# Mutating an antibody Fv against a NepR domain protein

The target was an anti-sigma factor NepR domain-containing protein from Pseudomonadota.

Target sequence: MGQIDPHVYIQQVARRMADPAALQDRKEIETMLDEVEYLYDILDPEMQDGVEQLIAQLRARLEKAV

Starting Fv, numbered sequentially along each chain: VH: EVQLVESGGGLVQPGGSLRLSCAASGFTFGSYYMHWVRQSPGKGLEWVARIYVPEGIPRYADSVKGRFTISADTSKNTAYLQMNSLRAEDTAIYYCSRTPIYRPGGLDYWGQGTLVTVSS VL: DIQMTQSPILLSASVGDRVTITCRASQDIYRYLAWYQQRTNGSPRLLIYSATKLQSGVPSRFSGSRSGTDFTLTISSLQPEDIADYYCQQDRGDPWTFGAGTKVEIK

Structure prediction before any mutation:
């Protein structure tokens, strides 16, 4: 999806991670990780630490996913 | 000071069992994945297993699934590798290591290793 | 499984030389690549994680870079204490896999 602002997408991902009922599906988490990883490569360095932490949290959520 | 100390290696016949321990100190155990990685002349470095310590969720390399069990005891800050149905190709130095859960990182500390030899 | 093809197998260089070791992944692993140093009779030591990030306590002469599925470890000025084996490792997908290693020696 190349039409959404990367900053807006990252904020949407963070909001969904804050909801314990969201992001239970393995395939959905895997897709989101791939998209965040792509965005990481093109984001400004100042956003990188926050995005790296989000990626680590998504990977941890994946350990539990069905 | 982060420390990881492996123990439990030794000589065992094919089909036998061993239990490895990794005593951890100097960090918050529940903030890390714990891993076992082995090293042999024939296969080099090979990731064996990890455990998501907060919930005890394991993952395994295909070569050890069904034979090895990784576990963790948070009251003792210790990870374990129960190795059953051992084969000659399991002969290796076994290292424990860790990776952060909540931030990026690699296998950032390794123990000294413990030798497992599977031979008739 | 994701194969990590590491080259060269053996690298001989002089003190002060710029040394480059390469690692190619068999599929896209994004930035999920680490480099380790292992001295004789020692355990592996993390040098670089996330392809380019220098681990705390590692000298700044070590650096990592990525171009697609090709990754490099560079030692800007080889020192005698850098005699070791070097391994790359991917943590994108299970099983995590390592390169076969590069032995670095002083000629």
């Amino acid at each position: 999806m190349g039409q959404i602002d990367p900053h807006v997408y990252i904020q949407q991902v963070a909001r969904r991670m804050a909801d314990p009922a969201a992001l239970q599906d393995r395939k959905e988490i895997e897709t989101m990780l791939d998209e965040v990883e792509y965005l990481y490569d093109i984001l400004d360095p100042e956003m990188q630490d926050g995005v790296e932490q989000l990626i680590a949290q998504l990977r941890a959520r994946l350990e539990k996913a069905v | 000071e982060v420390q990881l100390v492996e123990s439990g290696g030794g000589l065992v016949q094919p089909g036998g069992s061993l239990r490895l321990s990794c005593a951890a100190s100097g960090f918050t155990f529940g903030s890390y994945y714990m891993h076992w990685v082995r090293q042999s002349p024939g296969k080099g470095l090979e990731w064996v297993a990890r455990i998501y310590v907060p919930e005890g969720i394991p993952r395994y390399a295909d070569s050890v699934k069904g034979r090895f069990t990784i576990s963790a005891d948070t009251s003792k800050n210790t990870a374990y590798l129960q190795m059953n149905s051992l084969r000659a190709e399991d002969t290796a130095i076994y290292y424990c290591s860790r990776t952060p859960i909540y931030r990026p990182g690699g296998l950032d500390y390794w123990g000294q290793g413990t030798l497992v030899t599977v031979s008739s | 499984d994701i194969q990590m093809t590491q080259s060269p197998i053996l690298l001989s260089a002089s003190v002060g030389d710029r040394v480059t070791i390469t690692c190619r992944a068999s599929q896209d692993i994004y930035r999920y690549l680490a480099w380790y140093q292992q001295r004789t009779n020692g355990s592996p030591r993390l040098l670089i994680y996330s392809a380019t990030k220098l681990q705390s306590g590692v000298p700044s002469r070590f650096s990592g870079s990525r171009s697609g599925t090709d990754f490099t470890l560079t030692i800007s000025s080889l020192q005698p204490e850098d005699i070791a084996d070097y391994y790359c490792q991917q943590d994108r997908g299970d099983p995590w896999t390592f390169g076969a290693g590069t032995k670095v020696e002083i000629k």

Every statement about binding rests on a computed assessment of the interface, and the structures too were predicted rather than measured.

## 1. Heavy I57→T

The starting Fv served as the first reference, the best design so far. Its heavy I57, in CDR-H2, rested against target K64. Substituting threonine gave a predicted loss. The mutant could not be placed reliably on the target, but a smaller, more polar side chain may have covered the lysine's hydrocarbon stem less well in this setting.

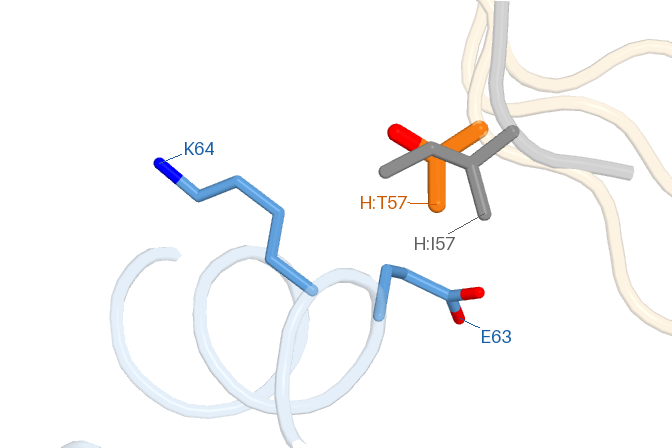
Heavy I57→T near target E63 and K64, with the old side chain in gray, the new one in orange and target residues in blue. In every panel, a dashed line is a polar contact in that particular model; only those that persist from model to model count as bonds in the text.

## 2. Heavy R103→W / heavy P104→L / light R31→V / light R92→Y

In CDR-H3, heavy R103 grazed target A56 and heavy P104 lay against target E52. Light R31 leaned on target Y40, while light R92 formed a salt bridge with target D34. Predicted affinity decreased sharply, and no dependable binding geometry emerged. Removing three arginines opposite a largely acidic surface was a plausible cause, although no single mutation could be blamed.

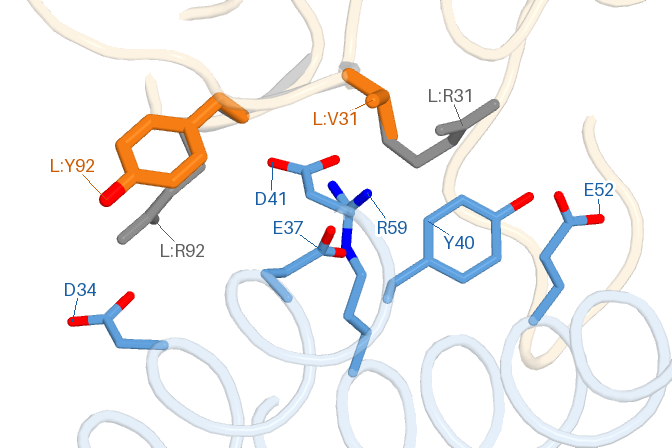
Light R31→V / light R92→Y, overlaid on the reference pose, with target D34, E37, Y40 and D41.

## 3. Heavy I57→V

Valine shortened heavy I57, the neighbor of target K64, by one carbon while keeping it nonpolar. The result was a predicted loss, with the Fv's placement uncertain. Since valine and threonine both fell short, reduced reach seemed a likelier explanation than polarity alone, at least with the surrounding loops unchanged.

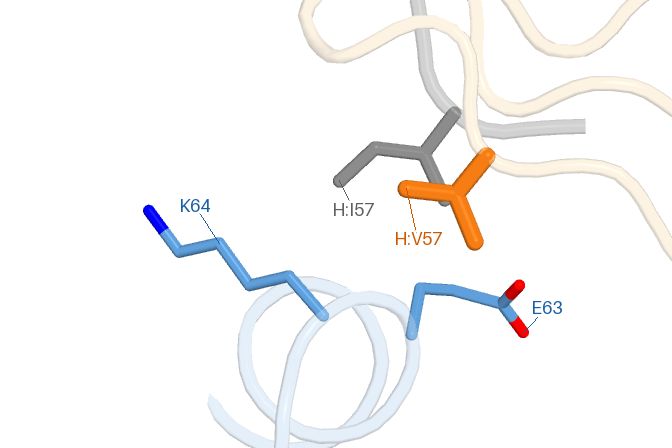
Heavy I57→V beside target E63 and K64.

## 4. Light Y30→H

Light Y30, in CDR-L1, hydrogen-bonded to target D34 and lay against target E37. Histidine brought a large predicted gain, and this mutant became the reference.

Light H30 kept the hydrogen bond and nestled against target D34, E37 and Y38. Its smaller ring probably fitted this stretch of helix more closely while still offering a polar partner to the carboxylate. Distant contacts also changed: heavy Y52 traded target K64 for A60, and heavy P104 moved from target E52 to A56 and R59. Some of the gain may therefore have come from the whole interface settling.

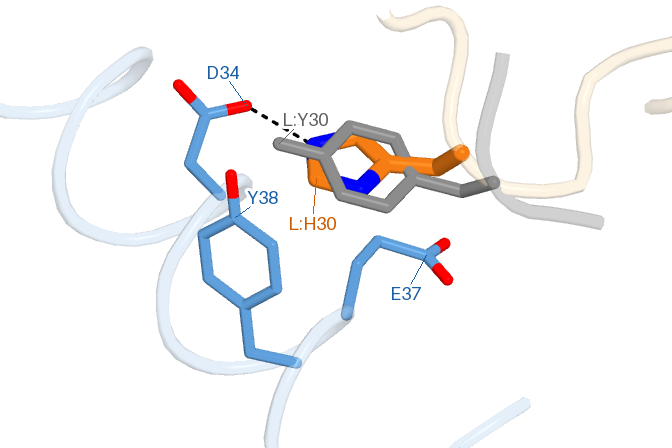
Light Y30→H with target D34, E37 and Y38.

## 5. Heavy I57→T / light H30→R / light Y32→E / light R92→K

Heavy I57 now touched target E63 and K64. Light H30 and light R92 both engaged target D34, and light Y32 lay against target E37 and R59, hydrogen-bonding to the former. A large predicted loss followed. No trustworthy pose was available to explain it, but glutamate at light 32 may have been repelled by target E37, and arginine may have fitted the histidine's site poorly.

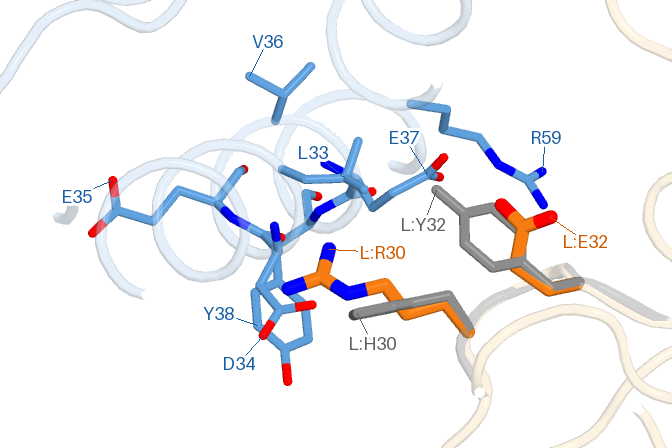
Light H30→R / light Y32→E, overlaid on the reference pose, with target D34, E37, Y38 and R59.

## 6. Heavy Y33→T / heavy E55→Q / heavy I57→R / light Y32→W

Heavy Y33 contacted target E63, heavy E55 formed a salt bridge with target K64, and heavy I57 touched both. Light Y32 sat against target E37 and R59. Together, the mutations greatly decreased predicted affinity and left the complex ill defined. Removing an acid and adding an arginine beside target K64 probably made the charges less compatible, and tryptophan may have crowded its site.

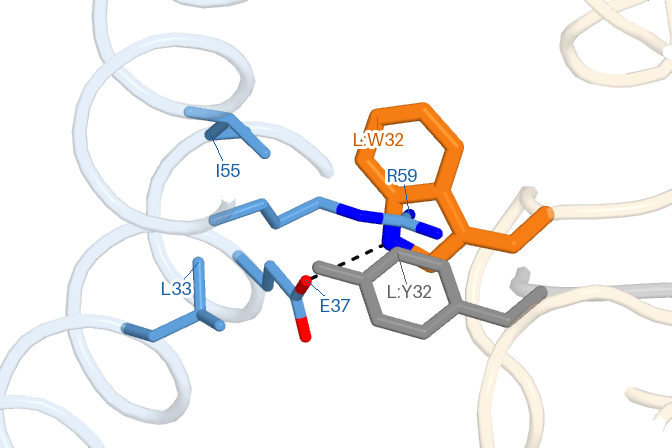
Light Y32→W among target L33, E37, I55 and R59.

## 7. Light R92→K

Light R92, in CDR-L3, paired its positive charge with target D34. With lysine there, predicted affinity increased, and the mutation joined light H30 in a new reference. The salt bridge persisted, so the contacts did not explain the gain; the slimmer side chain was perhaps easier to accommodate. Its benefit had been invisible among the other changes in mutant 5.

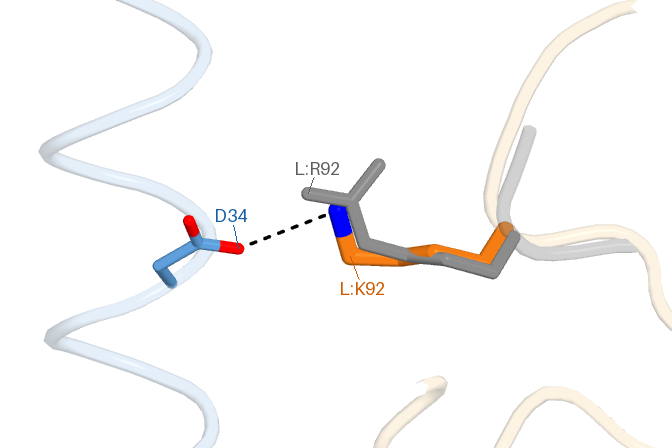
Light R92→K opposite target D34.

## 8. Heavy Y52→R / heavy E55→M / heavy I57→M / heavy R59→K

These CDR-H2 residues gripped the target's C-terminal end. Heavy Y52 covered target A60 and E63, heavy E55 and I57 met target K64, and heavy R59 hydrogen-bonded to the backbone of target E63 and A65. The predicted loss was large, and the new contacts could not be established. As in mutant 6, the loop lost an acid and gained a base near target K64, which may have replaced attraction with repulsion.

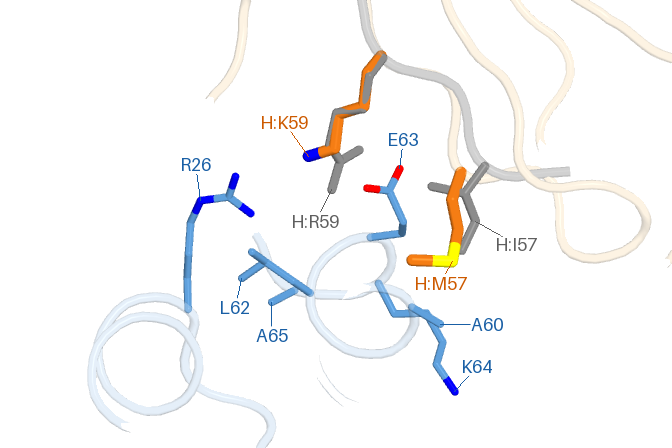
Heavy I57→M / heavy R59→K, overlaid on the reference pose, with target R26, E63, K64 and A65.

## 9. Heavy I57→T

This mutation was now made alone alongside light H30 and K92, with heavy I57 resting on target E63 and K64. Predicted affinity fell steeply. Threonine only brushed those residues, heavy P104 parted from target A56 and R59, and light D91 lost its salt bridge to target R59. In this background, isoleucine apparently helped to seat both antibody chains.

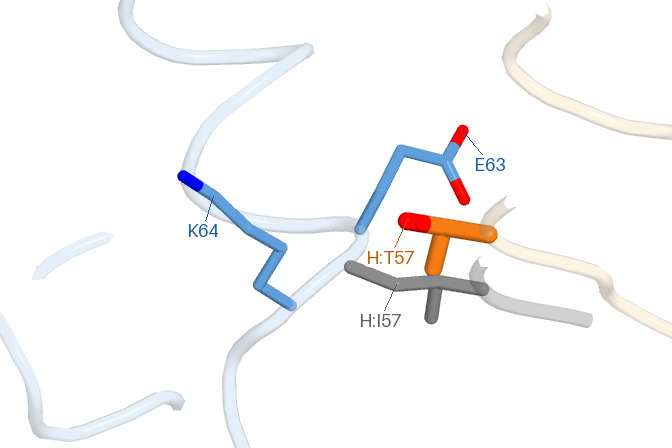
Heavy I57→T facing target E63 and K64.

## 10. Heavy I101→F

Heavy I101, in CDR-H3, made only glancing contact with target A56 and A60. Phenylalanine produced a large predicted loss. The ring merely skimmed target A56, while heavy P104 lost its hold on target A56 and R59. The added bulk seemed to disturb the loop without filling any useful space.

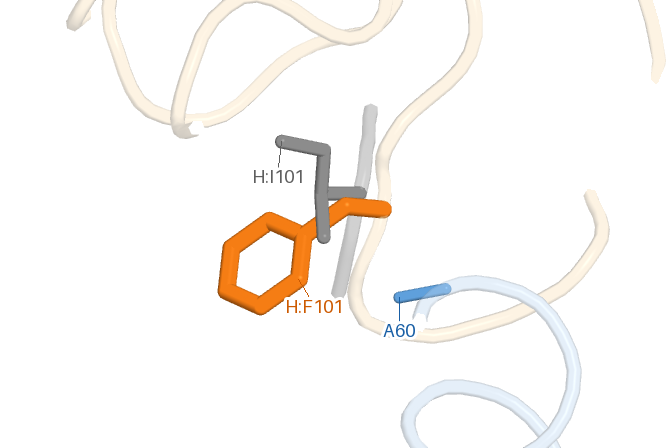
Heavy I101→F near target A60.

## 11. Heavy Y33→T / heavy Y102→I / light D28→E / light R31→F

Heavy Y33 lay against target E63, and heavy Y102 grazed target A56. Light D28 hydrogen-bonded to target Y38, while light R31 touched target Y40 and formed salt bridges with target E37 and E52. Predicted affinity decreased greatly, with no credible arrangement of the complex. Phenylalanine could not supply those salt bridges, a likely cost, though its effect was not isolated.

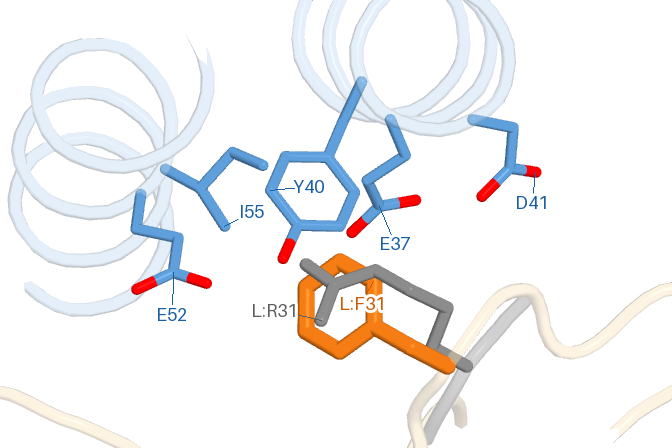
Light R31→F with target E37, Y40, D41, E52 and I55.

## 12. Heavy Y52→K

The ring of heavy Y52 lay across target A60 and E63. Replacing it with lysine caused a large predicted loss. Despite the nearby glutamate, lysine found no lasting partner. The salt bridge from heavy E55 to target K64 vanished, as did the contacts of heavy I57 with target E63 and heavy P104 with target A56. The new positive charge may have repelled target K64 or competed with it for heavy E55.

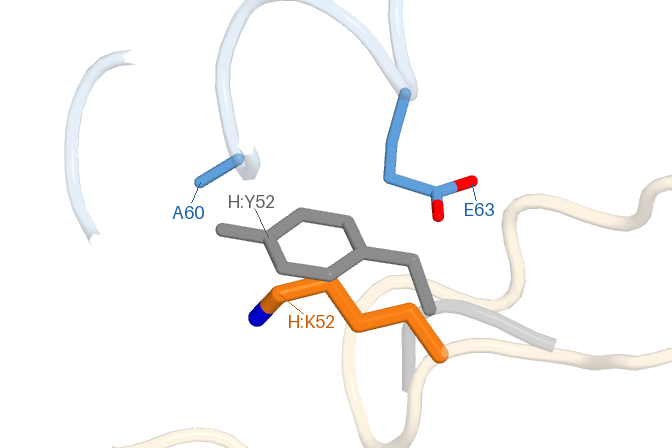
Heavy Y52→K beside target A60 and E63.

## 13. Light G93→S

Light G93, in CDR-L3, had no persistent contact with the target. Serine left predicted affinity essentially unchanged, and the reference kept glycine. The new side chain found no partner either, which suggested that a small addition here was tolerated but contributed little.

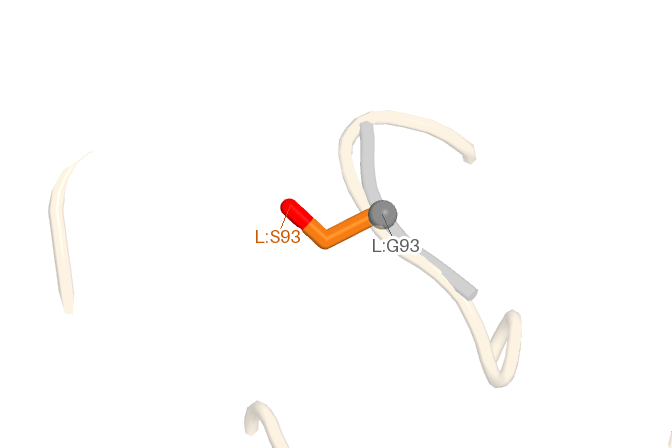
Light G93→S, with no target residue near enough to be drawn.

## 14. Light K92→L

Leucine removed the charge with which light K92 bridged to target D34. This gave a predicted loss. Leucine made no stable target contact, and the Fv shifted. Heavy Y33 and I101 gained interactions, but heavy I57, R59 and P104 lost some. The salt bridge, available to both lysine and arginine, probably helped to orient the Fv.

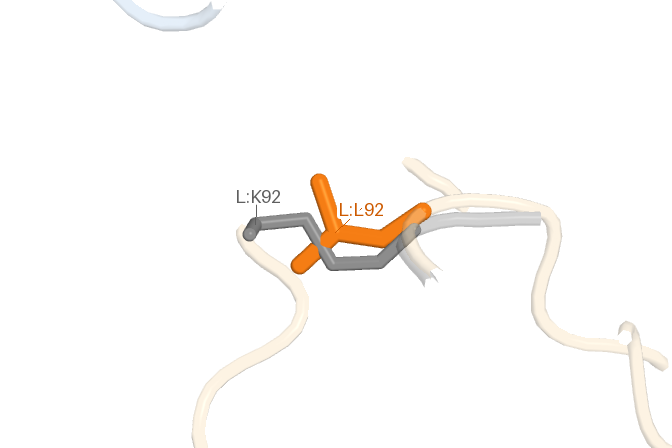
Light K92→L, with the reference overlaid on the mutant's pose and no target residue near enough to be drawn.

## 15. Heavy Y33→I / heavy Y52→T / heavy I57→T / heavy P100→D

Heavy Y33, Y52 and I57 clustered around target E63, with heavy Y52 also reaching target A60 and heavy I57 reaching target K64. Heavy P100 had no regular target partner. Predicted affinity increased, and all four mutations entered the reference.

Heavy I33 and T52 both touched target E63, while heavy D100 made no consistent contact. Heavy T57 lay against target K64 and hydrogen-bonded to its backbone. Heavy I101 settled onto target A60 and K64, and heavy R59 left target E63 for the backbone of target L62.

Heavy I57→T alone had twice given a predicted loss. Replacing two bulky tyrosines may have let the helix approach closely enough for threonine to use its hydroxyl, but the gain could be credited only to the combination.

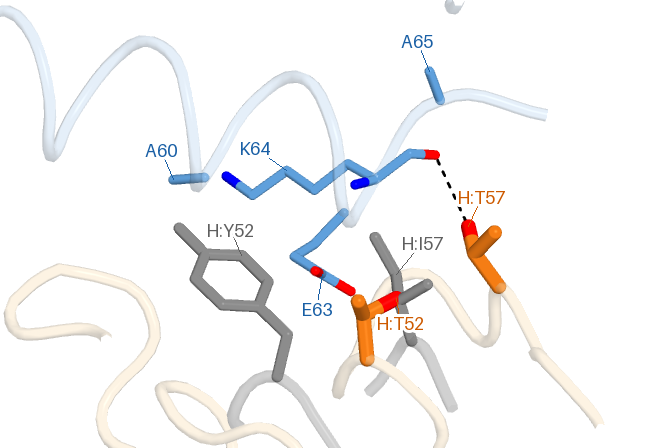
Heavy Y52→T / heavy I57→T with target A60, E63, K64 and A65.

## The final design and what the target favored

Mutant 15 was the best design overall, with a confidently modelled interface and a large predicted gain over the start. It carried heavy Y33→I / heavy Y52→T / heavy I57→T / heavy P100→D / light Y30→H / light R92→K.

Final Fv: VH: EVQLVESGGGLVQPGGSLRLSCAASGFTFGSYIMHWVRQSPGKGLEWVARITVPEGTPRYADSVKGRFTISADTSKNTAYLQMNSLRAEDTAIYYCSRTDIYRPGGLDYWGQGTLVTVSS VL: DIQMTQSPILLSASVGDRVTITCRASQDIHRYLAWYQQRTNGSPRLLIYSATKLQSGVPSRFSGSRSGTDFTLTISSLQPEDIADYYCQQDKGDPWTFGAGTKVEIK

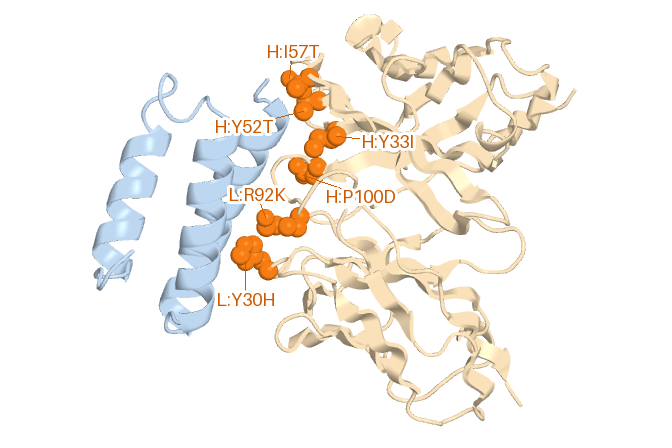
The final complex, with the target in pale blue, the Fv in pale orange and side chains that differ from the start as orange spheres.

On the light chain, the predictions favored positive side chains opposite the target's acids: light R31, K53, R66 and K92 paired with target E37, E52, D41 and D34, respectively. They preferred a compact, hydrogen-bonding histidine at light 30, while light Y32 and D91 held target R59.

On the heavy chain, they favored a close fit around the end of the target's last helix, with heavy R50 and E55 complementing the charges of target E63 and K64. Isoleucine at heavy 33 and threonines at heavy 52 and 57 were preferred as a set with heavy D100, while heavy I101, Y102 and P104 covered the helix face.

The predictions argued against removing the charge at light 92, placing lysine at heavy 52, enlarging heavy 101 to phenylalanine, or shortening heavy 57 without changing its neighbors. Combinations that stripped away salt bridges were also consistently disfavored.